# Mutating an antibody against ThiS

The target was the sulfur carrier protein ThiS from Ferrimonas: MNLIINGESRQLDCHKVTDLVAQLSPNSQALALAINGTVVPKTQWSHRTVSDGDKIDLFSVIAGG

The starting antibody Fv, with its heavy chain (HC) and light chain (LC) each numbered sequentially: VH: QVQLQQSGAELMKPGASVKISCKATGYTFTDNWMEWVKQRPGHGLEWIGEILPSKGITHYNEKFKGKATFTADKSSNTAYMQLSSLTSEDSAVYYCARDSVTGDILFDYWGQGTSVTVSS VL: DIKMTQSPSSMYASLGERVTITCKASQDIDDYLNWFQQKPGKSPKTLIYRASNLEDGVPSRFSGSGSGQDYSLTISSLEYEDMGIYYCLQSYLGPYTFGSGTKLEIK

Predicted complex (target, then binder):
């Protein structure tokens, strides 16, 4: 599916937020995420669906570097 | 010409396991999520879960964890669902369905259904 | 899990009549709602995705509306071929959940 992530177009294989985070931040810690301007609580990441064309704002910290 | 061809009807004894196949043609099997749905007469539709064949990523309805197991064979373009420890509650028609390539249309093509009957 | 309350469970309507079927979600699902039609002995068929988008090949007499928790499927002028069972589905949060279905019969 095609997503807009932090203002840049990306193509990813995901259905849930956890699928997305695993592919974007394999070596980092995701701190916060919003879909189309609405914050998604971490407790919902394994259940919250991501759809084609969604705008994702991801805040993360790269571990080690 | 997308087609999902499911395996034939099954008559099973309680406690057995059954494996339902869903063979995909007319598209690139590995690029699309495959959904599994249960339909009992008078009980409507229940989502069992899904698999992405290219990466083996699965998501299960918690209600079906331990009951259903998804696999996919990329070489034969076939998805499978195994149901274990069958009871009369497992008697139903089971569907596979794919999502669109972009994922914006869930369940855009459905298999013909596989009837499973668990004898008492 | 998000509960989908679909109504009515069954109905009779006349040819040419406007038919409305509703689904209420137990929480806001942000238009992550699909409508399906299932004719006797057939697999379900997608009619509408993302609350209001008509699937290719579906007659224009079908439309979807609503937002938040409240959604409707409308058939503007009922035709004989529209008999069957209609289901809604939410896909906002897993597990995906269906409404209980609406059986539509022509009197």

Every structure and binding outcome here was computed, not measured.

## Round 1: HC Trp33 and Glu35

With HC Trp33 to Leu and HC Glu35 to Leu, both in CDR-H1, predicted affinity fell. Neither this variant nor the starting design settled into a reliable pose, so no contacts could explain the drop. The starting design remained the current lead.

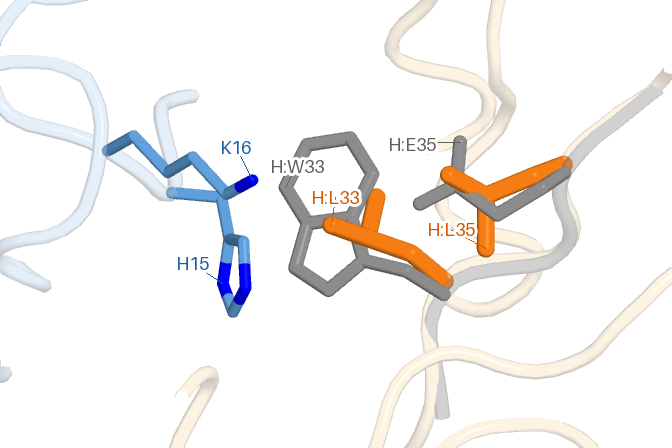
HC Trp33 to Leu and Glu35 to Leu with target His15 and Lys16, the old binder overlaid on the new pose (old side chains gray, new orange, target blue). Each close-up shows one of several predicted models, with close polar atoms joined by dashes; the text goes by what most predictions agree on, which may be fewer bonds.

## Round 2: HC Ile57

For the HC Ile57 to Leu variant, modelled binding strength held about steady. This CDR-H2 mutation traded one greasy side chain for its isomer. The leucine only grazed target Asp13 and Asp19, acidic residues with little to offer it, and was not kept.

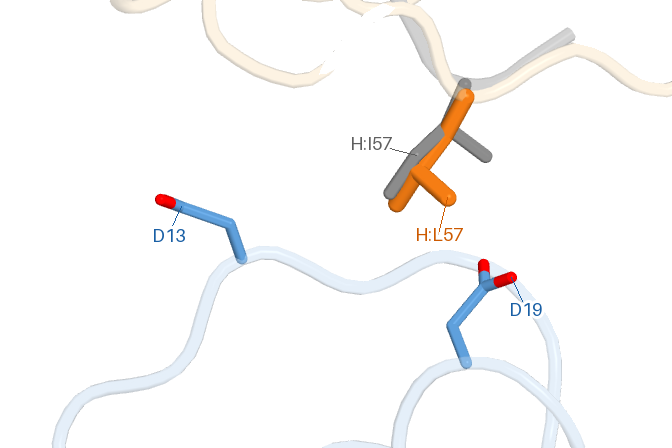
HC Ile57 to Leu with target Asp13 and Asp19.

## Round 3: HC Ile105

With HC Ile105 to Asp, the antibody was expected to bind about as tightly as the current lead. The mutation put a negative charge into CDR-H3, but the pose stayed uncertain, leaving no contacts to interpret. Isoleucine stayed.

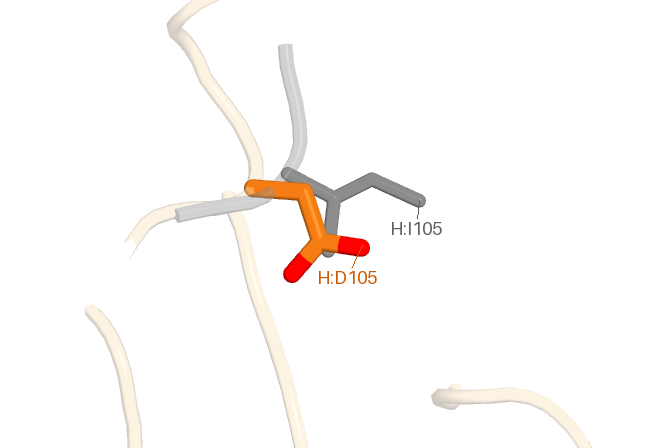
HC Ile105 to Asp, with no target residue near enough to draw.

## Round 4: LC Leu93

The LC Leu93 to Trp variant's predicted affinity rose far above the current lead's. Where the leucine design had no dependable pose, the tryptophan in CDR-L3 rested against target Gln44, in a helix, and the loop residues His47 and Arg48. A broad aromatic ring suits flat amide, imidazole and guanidinium groups, and probably gave the antibody an anchor. This became the current lead.

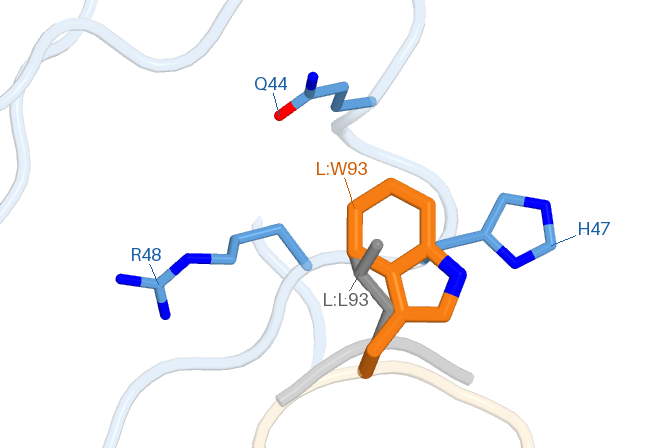
LC Leu93 to Trp with target Gln44, His47 and Arg48.

## Round 5: HC Asp31

As a result of HC Asp31 to Trp, much of the predicted affinity was lost. The CDR-H1 aspartate had only brushed target Asp13, yet with tryptophan the model no longer placed the antibody reliably. So faint a contact did not explain the loss, and the mutation was dropped.

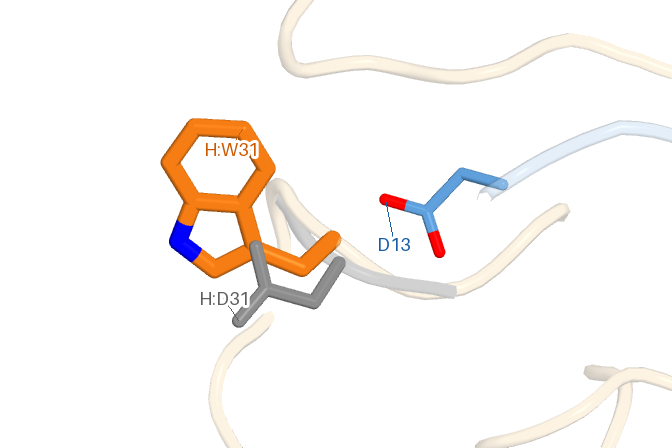
HC Asp31 to Trp with target Asp13, the variant overlaid on the earlier pose.

## Round 6: HC Lys55

For the HC Lys55 to Tyr variant, computed binding strength shrank sharply. The CDR-H2 lysine had made only glancing contact with target Gln23, and tyrosine left the pose unresolved. The positive charge may have mattered near the target's acidic residues, though that contact alone could not show it. Lysine stayed.

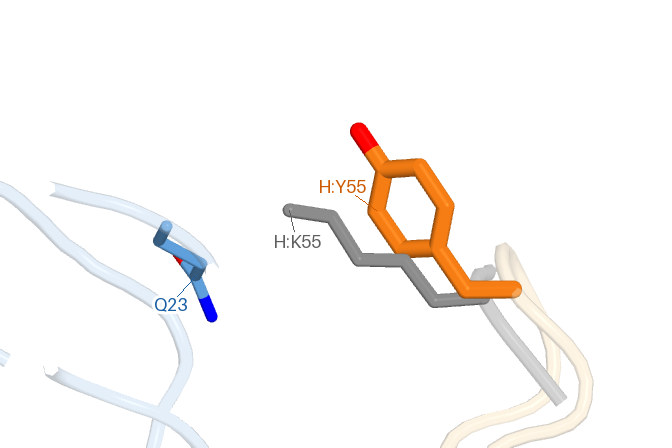
HC Lys55 to Tyr with target Gln23, the variant overlaid on the earlier pose.

## Round 7: HC Lys55 and LC Trp93

With HC Lys55 to Thr and LC Trp93 to Asn, the antibody was expected to bind far less tightly. The lysine's light touch on target Gln23 and the ring's packing on target Gln44, His47 and Arg48 gave way to an uncertain pose. Either mutation could have been responsible, and neither was kept.

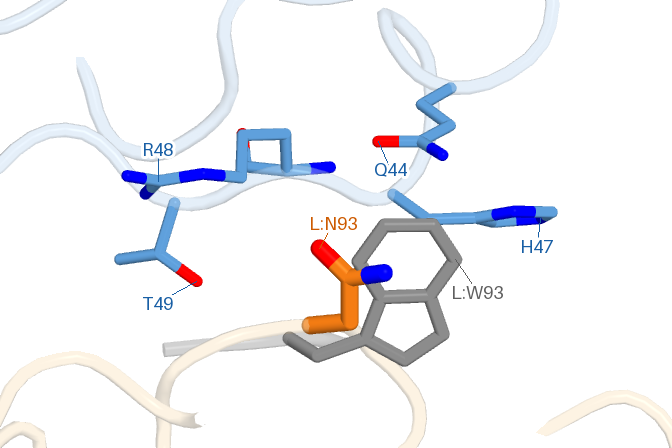
LC Trp93 to Asn with target Gln44, His47, Arg48 and Thr49.

## Round 8: LC Trp93

The LC Trp93 to Glu variant's predicted affinity sank far below the current lead's. Glutamate could in principle have paired with target Arg48, but no trustworthy pose emerged. Together with the leucine and asparagine results, this suggested that the patch needed a broad ring more than an opposite charge. Tryptophan stayed.

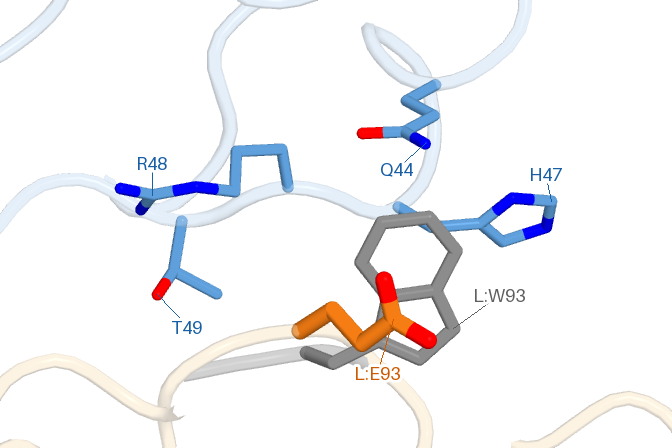
LC Trp93 to Glu with target Gln44, His47, Arg48 and Thr49.

## Round 9: HC His59 and LC Tyr92

As a result of HC His59 to Lys and LC Tyr92 to Gln, predicted affinity dropped steeply. In CDR-H2, the histidine had leaned on target Lys16 and hydrogen-bonded to target Asp19. In CDR-L3, the tyrosine had packed against and hydrogen-bonded to target Arg48, while its backbone bonded to target Thr49. Without these rings the pose became unreliable. Their contributions could not be separated, and both were retained.

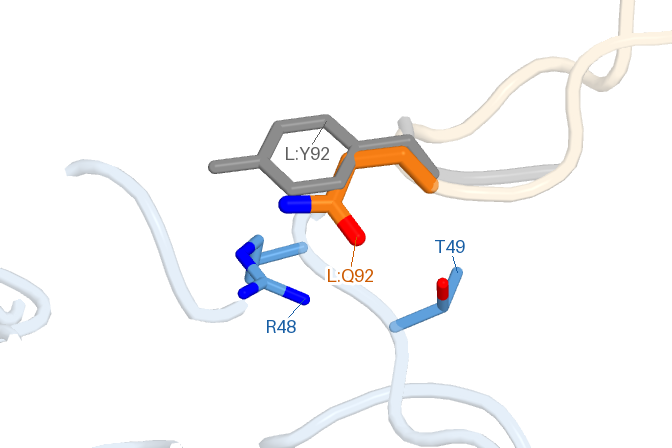
LC Tyr92 to Gln with target Arg48 and Thr49, the variant overlaid on the earlier pose.

## Round 10: LC Gly94

For the LC Gly94 to Ser variant, modelled binding strength grew. Serine preserved glycine's backbone hydrogen bonding to target His47 and added packing against it, while HC Trp33 gained a hydrogen bond to target His15. Having a side chain here probably added contact and steadied CDR-L3, since glycine is unusually flexible. This became the current lead.

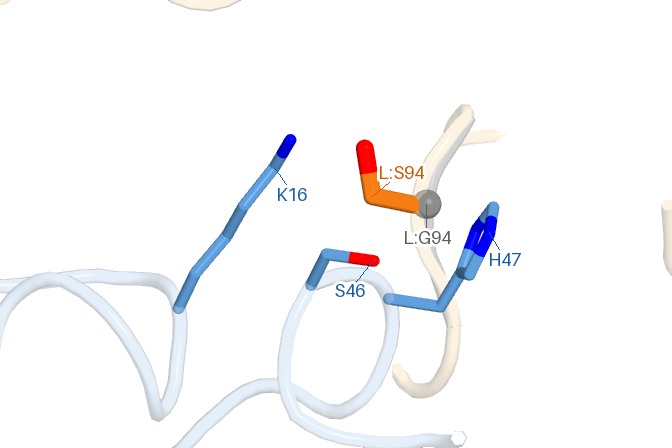
LC Gly94 to Ser with target Lys16, Ser46 and His47.

## Round 11: HC Leu52

With HC Leu52 to Phe, the antibody was expected to bind about as tightly as before. Both side chains lay against target Asp13 from CDR-H2, so the larger ring apparently added little. Nearby, HC Lys55 exchanged a hydrogen bond to target Gln23 for a salt bridge with target Asp13. Leucine stayed.

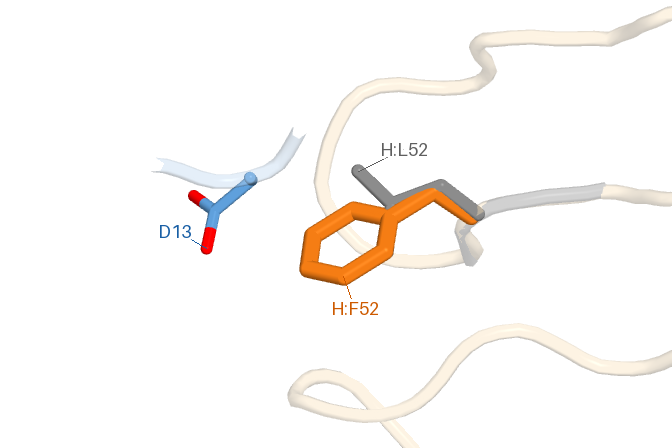
HC Leu52 to Phe with target Asp13.

## Round 12: LC Ser94

The LC Ser94 to Gln variant's predicted affinity stayed roughly level with the current lead's. The longer side chain packed against target Lys16 instead of target His47, while the backbone bonding to His47 survived. The position seemed to accept either polar side chain, and serine was retained.

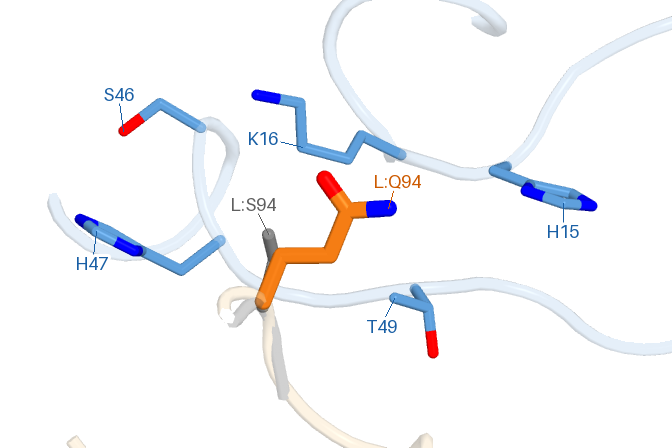
LC Ser94 to Gln with target His15, Lys16, Ser46, His47 and Thr49.

## Round 13: HC Asp104

As a result of HC Asp104 to Asn, predicted affinity was essentially neither gained nor lost. The CDR-H3 aspartate had sat against target Asp52, placing negative charges close together. Asparagine kept the contact and removed the charge, so the repulsion apparently had cost little. The mutation was not carried forward.

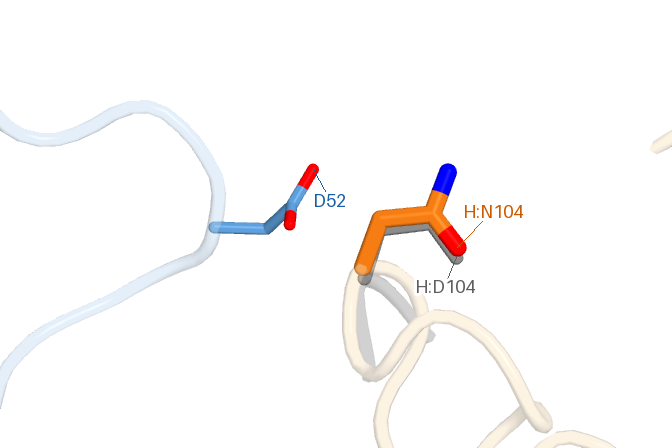
HC Asp104 to Asn with target Asp52.

## Round 14: LC Tyr92

For the LC Tyr92 to Trp variant, computed binding strength shrank drastically. Tryptophan still lay against target Arg48 and kept the backbone bonding to target Thr49, but lost the hydrogen bond to Arg48. Hydrogen bonds from LC Tyr32 to target Asp54 and LC Arg50 to target Ser51 also vanished, as did HC Asp104's packing on target Asp52.

New salt bridges, from HC Glu50 to target Lys16 and HC Lys55 to target Asp13, did not compensate. The bulkier ring, lacking a hydroxyl, probably shifted the whole fit. Tyrosine stayed.

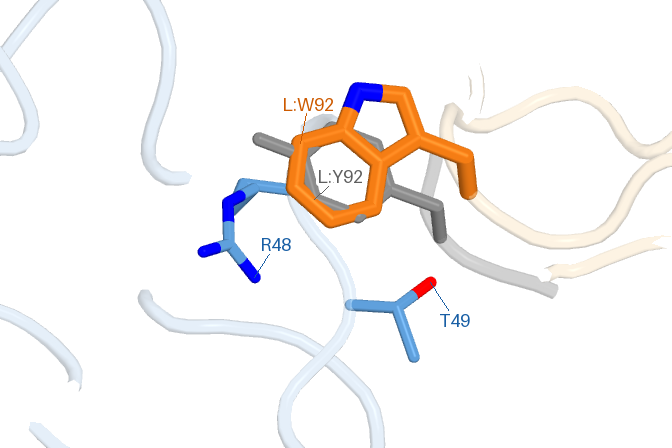
LC Tyr92 to Trp with target Arg48 and Thr49.

## Round 15: HC Glu50 and LC Ser94

With HC Glu50 to Leu and LC Ser94 to Gln, the antibody was expected to bind much less tightly. The glutamine kept the backbone bonding to target His47 and had been neutral alone in round 12, which pointed to the CDR-H2 leucine. It still touched target His15 but could not hydrogen-bond to it as glutamate had, and HC Trp33 lost its bond to that histidine too.

Extra packing from LC Tyr96 on target His15 and Thr49 did not make up the difference. The histidine likely needed a polar partner here, and neither mutation was kept.

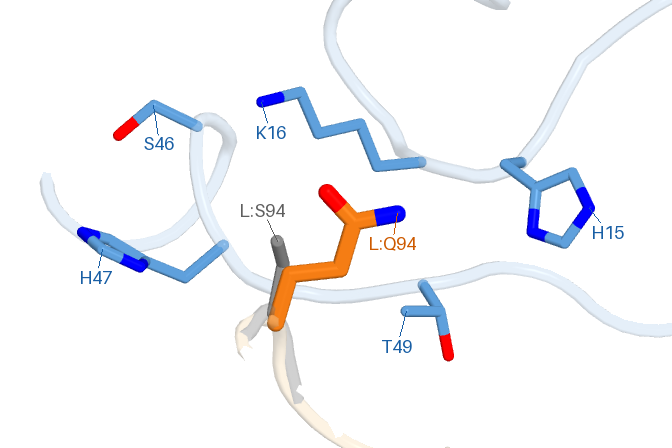
LC Ser94 to Gln with target His15, Lys16, Ser46, His47 and Thr49.

## Round 16: HC Asp108 and LC Ser91

With HC Asp108 to Leu and LC Ser91 to His, predicted affinity rose above the current lead's. HC position 108, in CDR-H3, had no lasting target contact either way, and LC position 91, in CDR-L3, kept its backbone hydrogen bond to target Thr49.

The differences appeared elsewhere. HC Thr102 bonded backbone to backbone with target Met1, HC Leu106 packed against target His15, and LC Tyr32 bonded to the backbone of target Thr49, although HC Trp33 lost its hydrogen bond to His15. The loops may have settled differently, but neither mutation could be credited alone. Both were kept.

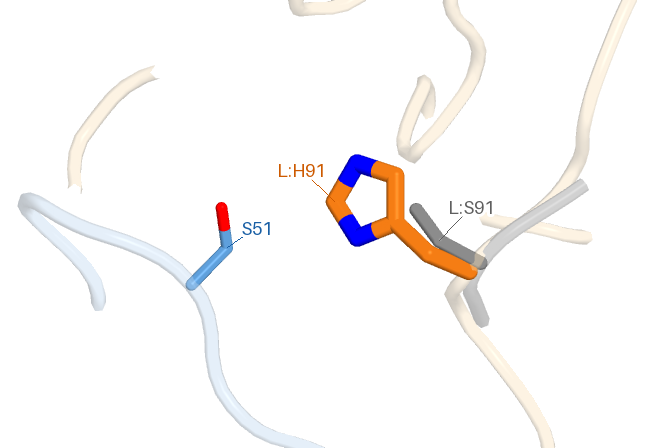
LC Ser91 to His with target Ser51.

## What ThiS wants from a binder

The best design carried LC Leu93 to Trp, LC Gly94 to Ser, LC Ser91 to His and HC Asp108 to Leu. It had a well-defined modelled interface and was predicted to bind far better than the start.

Its sequence: VH: QVQLQQSGAELMKPGASVKISCKATGYTFTDNWMEWVKQRPGHGLEWIGEILPSKGITHYNEKFKGKATFTADKSSNTAYMQLSSLTSEDSAVYYCARDSVTGDILFLYWGQGTSVTVSS VL: DIKMTQSPSSMYASLGERVTITCKASQDIDDYLNWFQQKPGKSPKTLIYRASNLEDGVPSRFSGSGSGQDYSLTISSLEYEDMGIYYCLQHYWSPYTFGSGTKLEIK

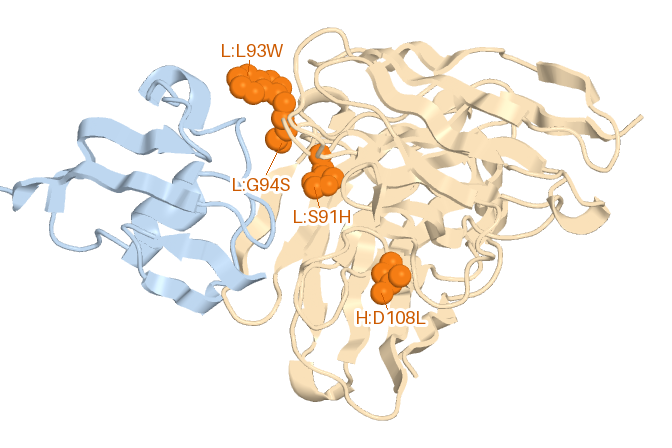
The final complex, with the target pale blue, the binder pale orange and side chains that differ from the start as orange spheres.

The predictions favored a CDR-L3 fitted closely to the target's His47 to Thr49 loop. That meant tryptophan at LC 93 against target Gln44, His47 and Arg48, tyrosine at LC 92 for both packing and hydrogen bonding with Arg48, and serine or glutamine rather than glycine at LC 94. LC Tyr32 and Arg50 supplied polar partners for target Asp54.

Target His15 was the other hub. The modelled interface offered it hydrogen bonds from HC Glu50, HC Asp99 and LC Tyr96, with packing from HC Trp33 and Leu106. Alongside, HC His59 met target Lys16 and Asp19, and HC Lys55 reached target Gln23.

The predictions argued against non-aromatic residues at LC 93, tryptophan at LC 92 or HC 31, tyrosine at HC 55 and, most likely, a greasy side chain at HC 50. They gave no reward for extra bulk at HC 52 or for removing the charge at HC 104.